The target is large ribosomal subunit protein uL11.

Target sequence: MAKKVQAYVKLQVAAGMANPSPPVGPALGQQGVNIMEFCKAFNAKTDSIEKGLPIPVVITVYADRSFTFVTKTPPAAVLLKKAAGIKSGSGKPNKDKVGKISRAQLQEIAQTKAADMTGADIEAMTRSIEGTARSMGLVVED

Starting binder sequence: EREFTKEERRLLRKAFDFIDAAREYQGLEPAKFSEKDKREIIKYFKENIEDLRKFFLDTRDKMKKEGKSPRKLERAFRKFEREHKKFKRENQ

All structures here are computational predictions, and each outcome is calculated from the modelled interface rather than measured.

The first variant carries F33W, in a binder loop where F33 lies against the target's S21 and P22. The mutation is predicted to strengthen binding greatly, and this variant becomes the parent sequence on which further mutations are made. W33 keeps both contacts and also reaches target P26. Proline rings pair well with aromatic faces, so the larger indole probably helps by covering more of this proline-rich surface.

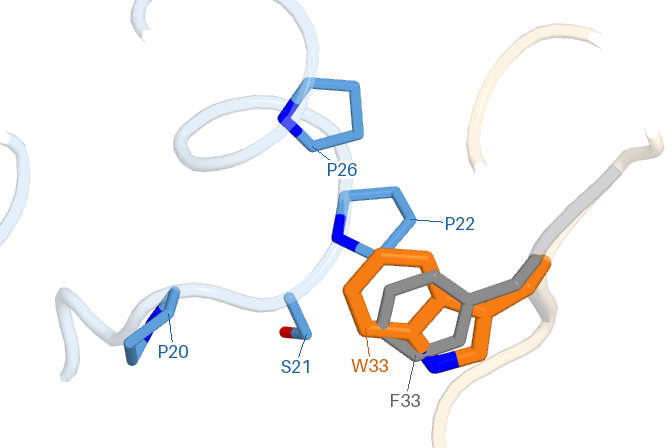
F33W beside target P20, S21, P22 and P26, with the old side chain in gray, the new one in orange and target residues in blue. Here and below, any dashes link polar atoms that lie close in one sampled model; the text goes by what most predictions agree on, which may be fewer bonds.

W33T puts a small, branched residue in place of the tryptophan that spans target S21, P22 and P26. The modelled interaction gets much weaker, and W33 stays. T33 reaches only P22. Binder I41 picks up contacts with target P20 and I35, but these apparently cannot make up for the loss of the broad ring.

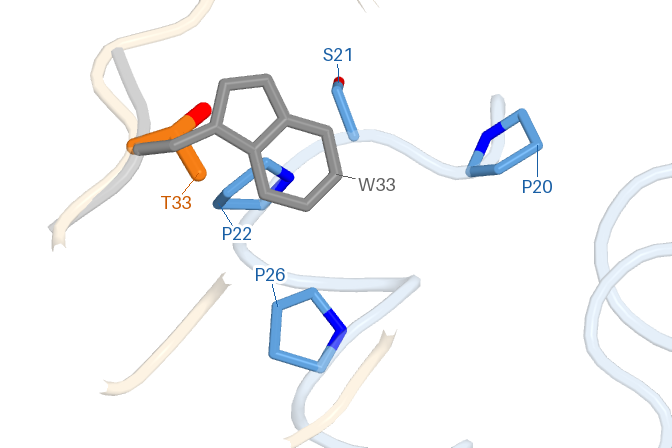
W33T with target P20, S21, P22 and P26.

In the binder's first helix, I19A shortens a side chain that rests on target S21. This is predicted to be very harmful, so the parent sequence keeps I19. The variant cannot be placed reliably on the target, which leaves no new contacts to interpret. A plausible reason is that isoleucine fills space at the interface that a lone methyl group leaves empty.

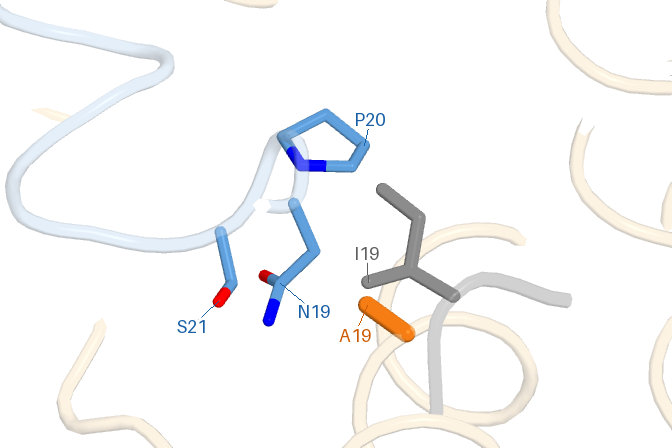
I19A near target N19, P20 and S21.

D37P changes a residue in the binder's second helix that touches target P22 and P26. Binding is predicted to weaken, and the mutation is dropped. P37 has no consistent contact with the target, although binder I41 now meets P26. Besides giving up the aspartate's contacts, proline lacks a backbone amide hydrogen and may disturb the local helix geometry.

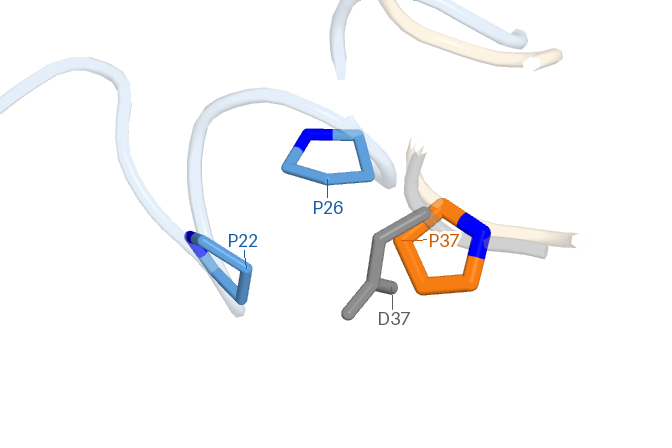
D37P next to target P22 and P26.

On the binder's third helix, F55 sits against target N19, P20 and M36, and the next variant is F55T. The modelled interaction becomes far weaker, so F55 is retained. No dependable bound arrangement emerges. Threonine is probably too short and too polar to stand in for a phenyl ring against the proline and methionine.

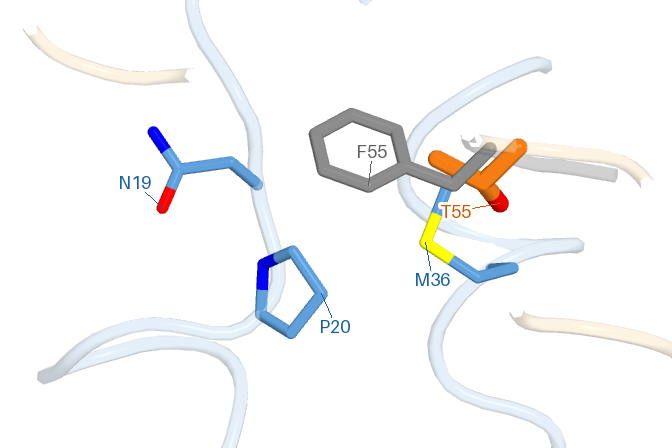
F55T, overlaid on the parent sequence's pose, with target N19, P20 and M36.

A31P alters a binder loop residue that only grazes target S21 and P22. It is predicted to weaken binding sharply and is not kept. P31 sits more fully against both residues, but binder W33 loses its contact with target P26. The rigid proline may reshape the loop and draw the tryptophan out of position, so that closer contact at one site costs a more useful one nearby.

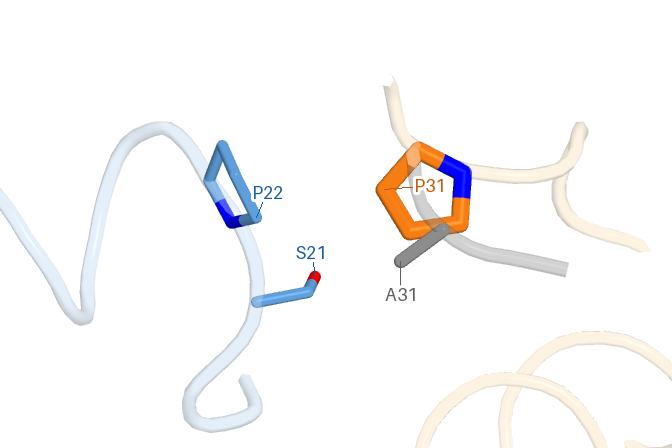
A31P alongside target S21 and P22.

The next variant combines I19S, W33F and D37E. In the parent sequence, I19 touches target S21, W33 covers target S21, P22 and P26, and D37 meets the same prolines. Together the mutations are predicted to be very harmful, and none is carried forward. The binder's placement becomes uncertain. W33F undoes the earlier gain, and I19S removes nonpolar bulk much as I19A does, so both are suspects, but this variant cannot apportion the loss.

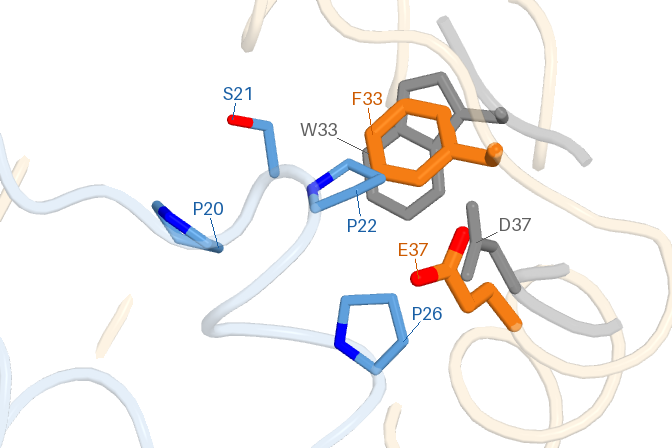
W33F and D37E, overlaid on the parent sequence's pose, with target P20, S21, P22 and P26.

R23E, D37E and D51E change a charged residue on each binder helix. R23 lies against target N19 and hydrogen-bonds to S21, D37 touches target P22 and P26, and D51 hydrogen-bonds to target N34 while contacting M36. The modelled interaction gets much weaker, and the parent sequence stands. The prediction does not settle on a trustworthy complex. Reversing the charge at position 23 or lengthening the side chain at 51 could break a hydrogen bond, though neither effect is isolated here.

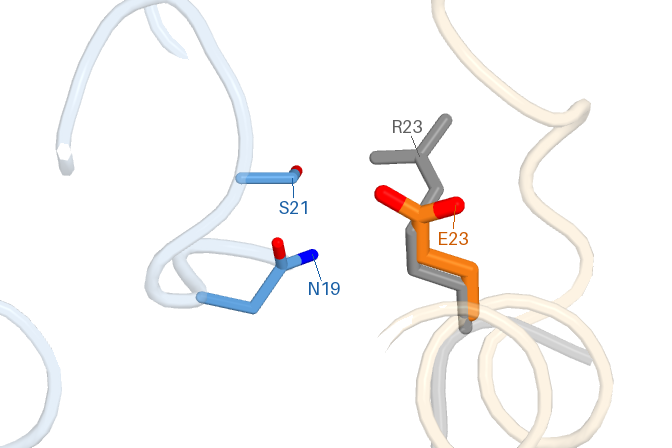
R23E, superimposed on the parent sequence's pose, with target N19 and S21.

Another combination brings together L28N, W33Y and E40G. Binder L28 rests on target M17, W33 on target S21, P22 and P26, and E40 on target P26 and Q30. This set is predicted to weaken binding greatly and is discarded. Its contacts cannot be assigned with confidence. Tyrosine offers less ring surface than tryptophan, glycine removes a side chain and tends to loosen helices, and asparagine is a polar partner for methionine; any of these could contribute.

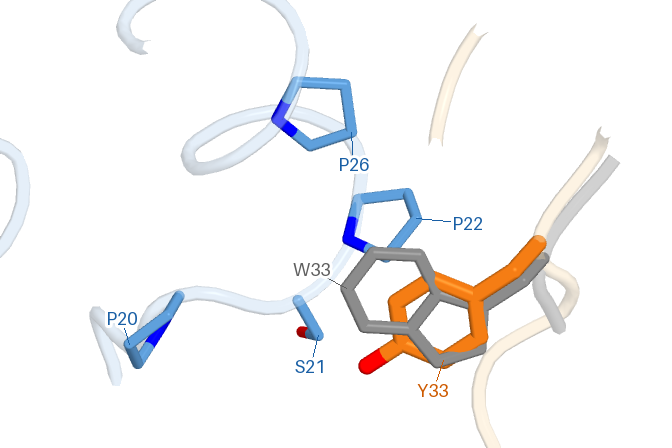
W33Y among target P20, S21, P22 and P26.

F55Q swaps the binder ring that contacts target N19, P20 and M36 for a flexible amide. The predicted effect is very harmful, and F55 remains. The model offers no reliable position for this binder. Glutamine reaches farther than threonine, which suggests that length is not enough and that the site prefers a broad nonpolar surface.

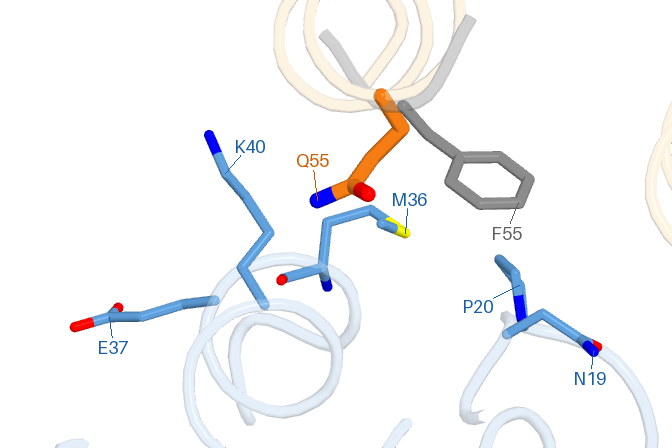
F55Q, overlaid on the parent sequence's pose, with target N19, P20, M36, E37 and K40.

D37E, now on its own, adds a methylene to the binder side chain beside target P22 and P26. Predicted binding is essentially unchanged, and the parent sequence keeps D37. E37 touches the same prolines, so the position seems to accommodate either acid. The losses in the combinations containing D37E therefore more likely arise from the accompanying mutations.

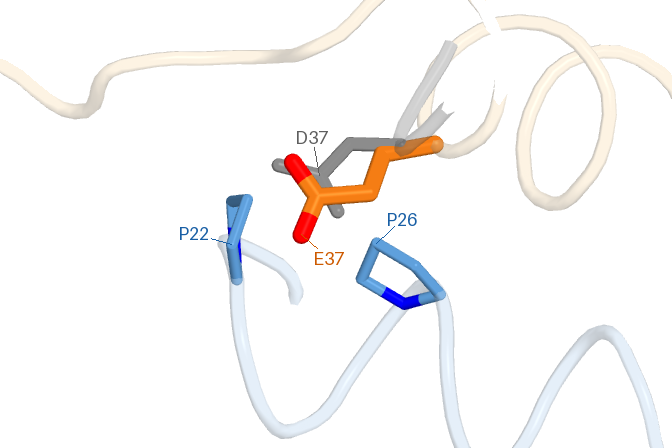
D37E with target P22 and P26.

I19H places an imidazole where the binder's isoleucine meets target S21. The modelled interaction weakens severely, so the mutation is set aside. How this variant would sit on the target is unresolved. Histidine has ample bulk but is flat and polar; taken with I19A, the result suggests that both size and aliphatic character matter here.

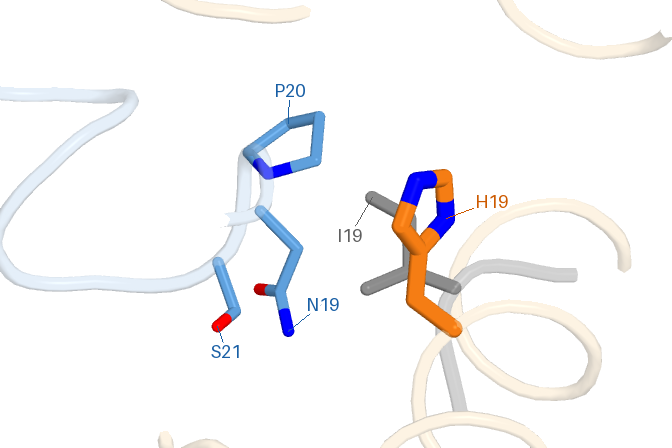
I19H beside target N19, P20 and S21.

With F55D, a carboxylate replaces the binder phenylalanine lying against target N19, P20 and M36. Binding is predicted to be far weaker, and F55 is again retained. The bound arrangement is too uncertain to read. Aspartate would be costly to strip of water next to proline and methionine, and like threonine and glutamine it lacks the hydrophobic face this site appears to need.

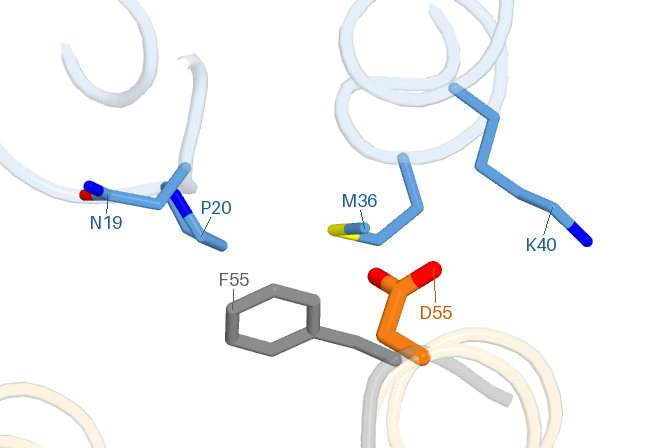
F55D, superimposed on the parent sequence's pose, with target N19, P20, M36 and K40.

Y44I changes a residue of the binder's second helix that leans on target I35. The mutation is predicted to be harmless but brings no clear gain, so Y44 stays. I44 still contacts I35, and binder Q26 gains a hydrogen bond to the backbone of target A18. An aliphatic side chain apparently serves about as well as a ring against the target's isoleucine.

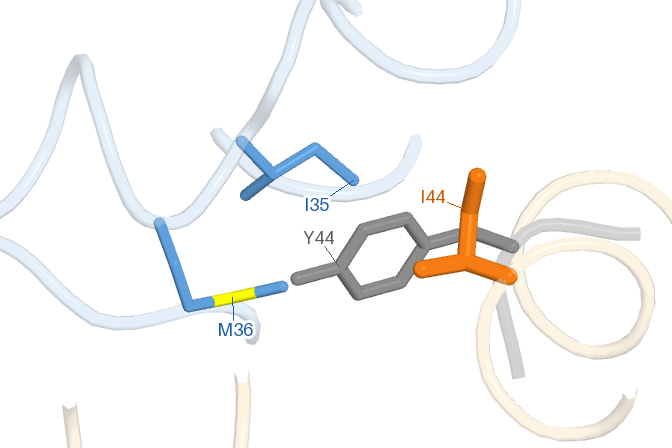
Y44I near target I35 and M36.

L28A trims the binder loop residue that lies on target M17. The modelled interaction stays about as strong, and the parent sequence is unchanged. A28 only brushes the methionine. Since most of the contact can go at little cost, it probably contributes little, in contrast to position 19, where alanine is poorly tolerated.

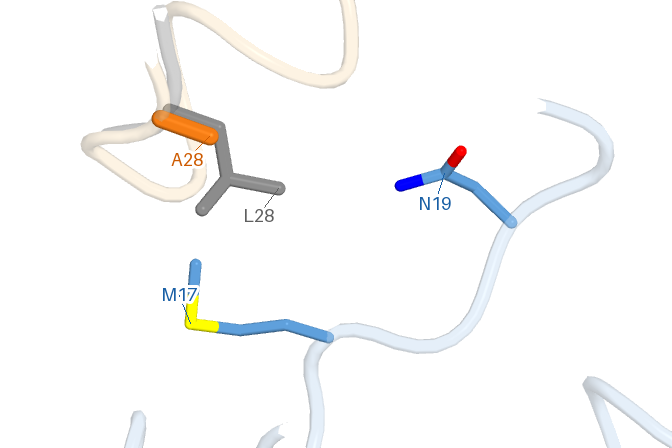
L28A with target M17 and N19.

In the binder's second helix, E40I replaces a glutamate that touches target P26 and Q30. This is predicted to strengthen binding, and I40 joins W33 in the parent sequence. The isoleucine keeps those contacts and adds target G29, while binder D37 loses touch with target P22. Glycine leaves an open patch on the target helix, and a branched nonpolar side chain probably fits against it better than a charged one.

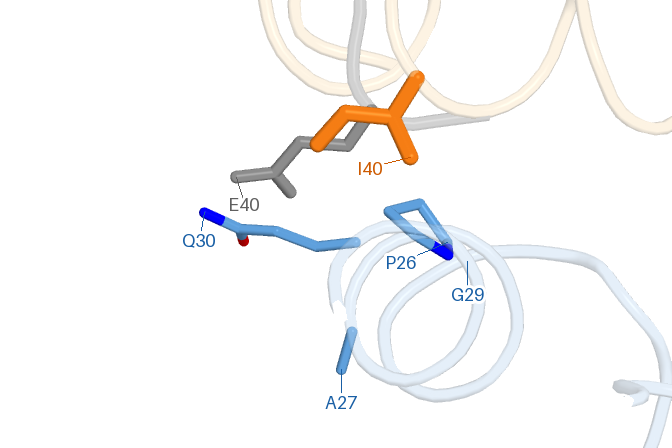
E40I facing target P26, A27, G29 and Q30.

A31Q lengthens the binder loop alanine that lightly touches target S21 and P22. Against the updated parent sequence, the modelled interaction gets much weaker, and A31 is kept. Q31 makes fuller contact with both residues, and binder R23 now also rests against S21. These added contacts do not explain the loss. Given the similar result with proline, the loop may simply need a small residue here.

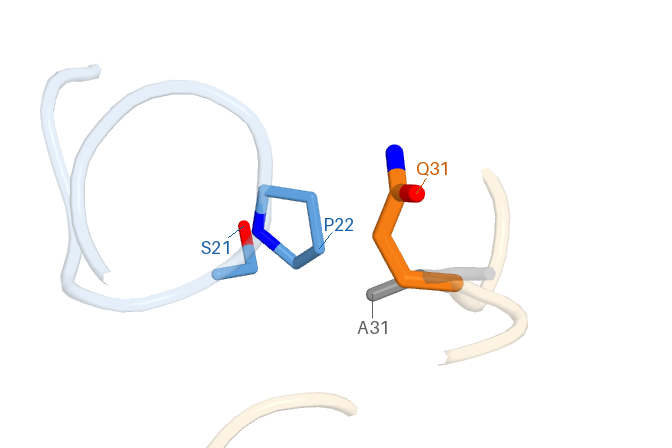
A31Q next to target S21 and P22.

A22V and R23K in the binder's first helix are tried together with L52F in its third. Beforehand, A22 has no consistent target contact, R23 hydrogen-bonds to target S21, and L52 just skims target P20. The combination is predicted to be helpful, and all three mutations enter the parent sequence. V22 grazes target N19, K23 keeps the S21 hydrogen bond and lies against N19, and F52 meets target M36. Elsewhere, binder I19 gains contact with target P20 and S21, binder Y44 gains a hydrogen bond to target N34, and binder F55 loses target P20. The larger nonpolar residues may seat the helices more snugly, but no single mutation can be given the credit.

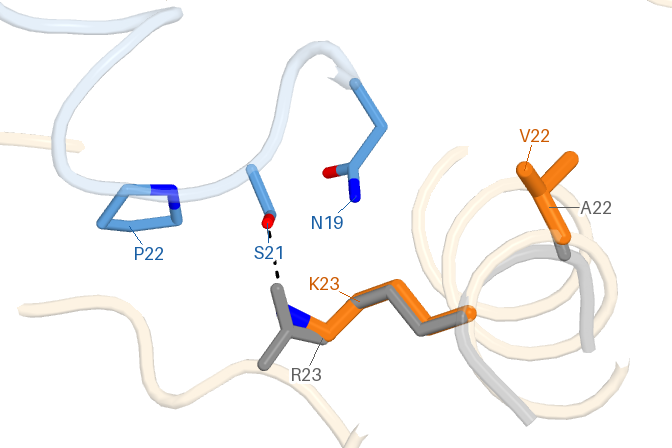
R23K and A22V with target N19, S21 and P22.

L28M exchanges the binder leucine on target M17 for a more flexible nonpolar residue. Predicted binding hardly changes, so L28 stays. M28 makes the same contact, which fits the alanine result in suggesting a permissive position.

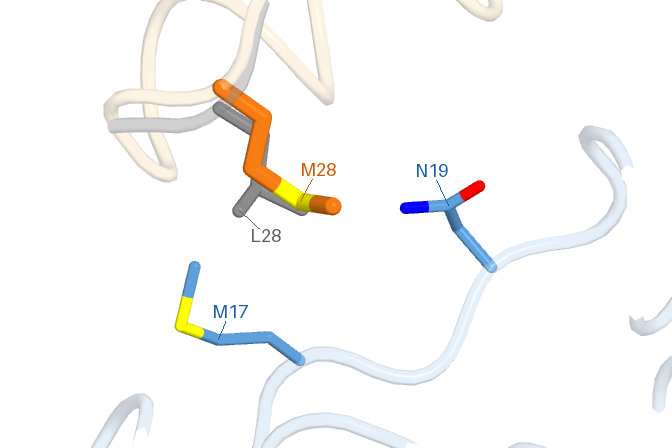
L28M beside target M17 and N19.

The best design overall carries A22V, R23K, F33W, E40I and L52F, and is predicted to bind much more strongly than the starting binder, with a confidently modelled interface.

Final binder sequence: EREFTKEERRLLRKAFDFIDAVKEYQGLEPAKWSEKDKRIIIKYFKENIEDFRKFFLDTRDKMKKEGKSPRKLERAFRKFEREHKKFKRENQ

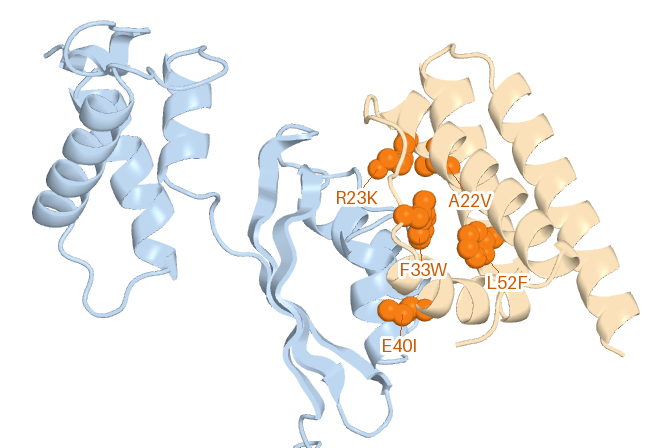
The whole final complex, with the target in pale blue, the binder in pale orange and the side chains that differ from the start as orange spheres.

The predictions favor a binder that covers the target's proline-rich stretch from P20 to P26, and the nearby M36, with well-fitted nonpolar side chains. Binder positions 19, 33 and 55 appear to carry the interface. Position 33 does best with tryptophan, which spans target S21, P22 and P26. Position 19 favors a bulky aliphatic residue, isoleucine, against target P20 and S21, and position 55 favors a hydrophobic ring against target N19 and M36. At position 40, isoleucine is preferred to glutamate over target P26, G29 and Q30.

Around this core, the best model has hydrogen bonds from binder K23 to target S21, from binder Q26 to target N19, and from binder Y44 and D51 to target N34, though their individual value is not established. Binder V22, K23 and F52 are favored as a group. There appears to be latitude at binder position 28 for alanine or methionine, at 37 for glutamate, and at 44 for isoleucine, at least before the tyrosine gains its hydrogen bonds. The predictions argue against small or polar replacements at 19, 33 and 55, against proline at 37, and against enlarging A31 to proline or glutamine, even though doing so adds contact with the target.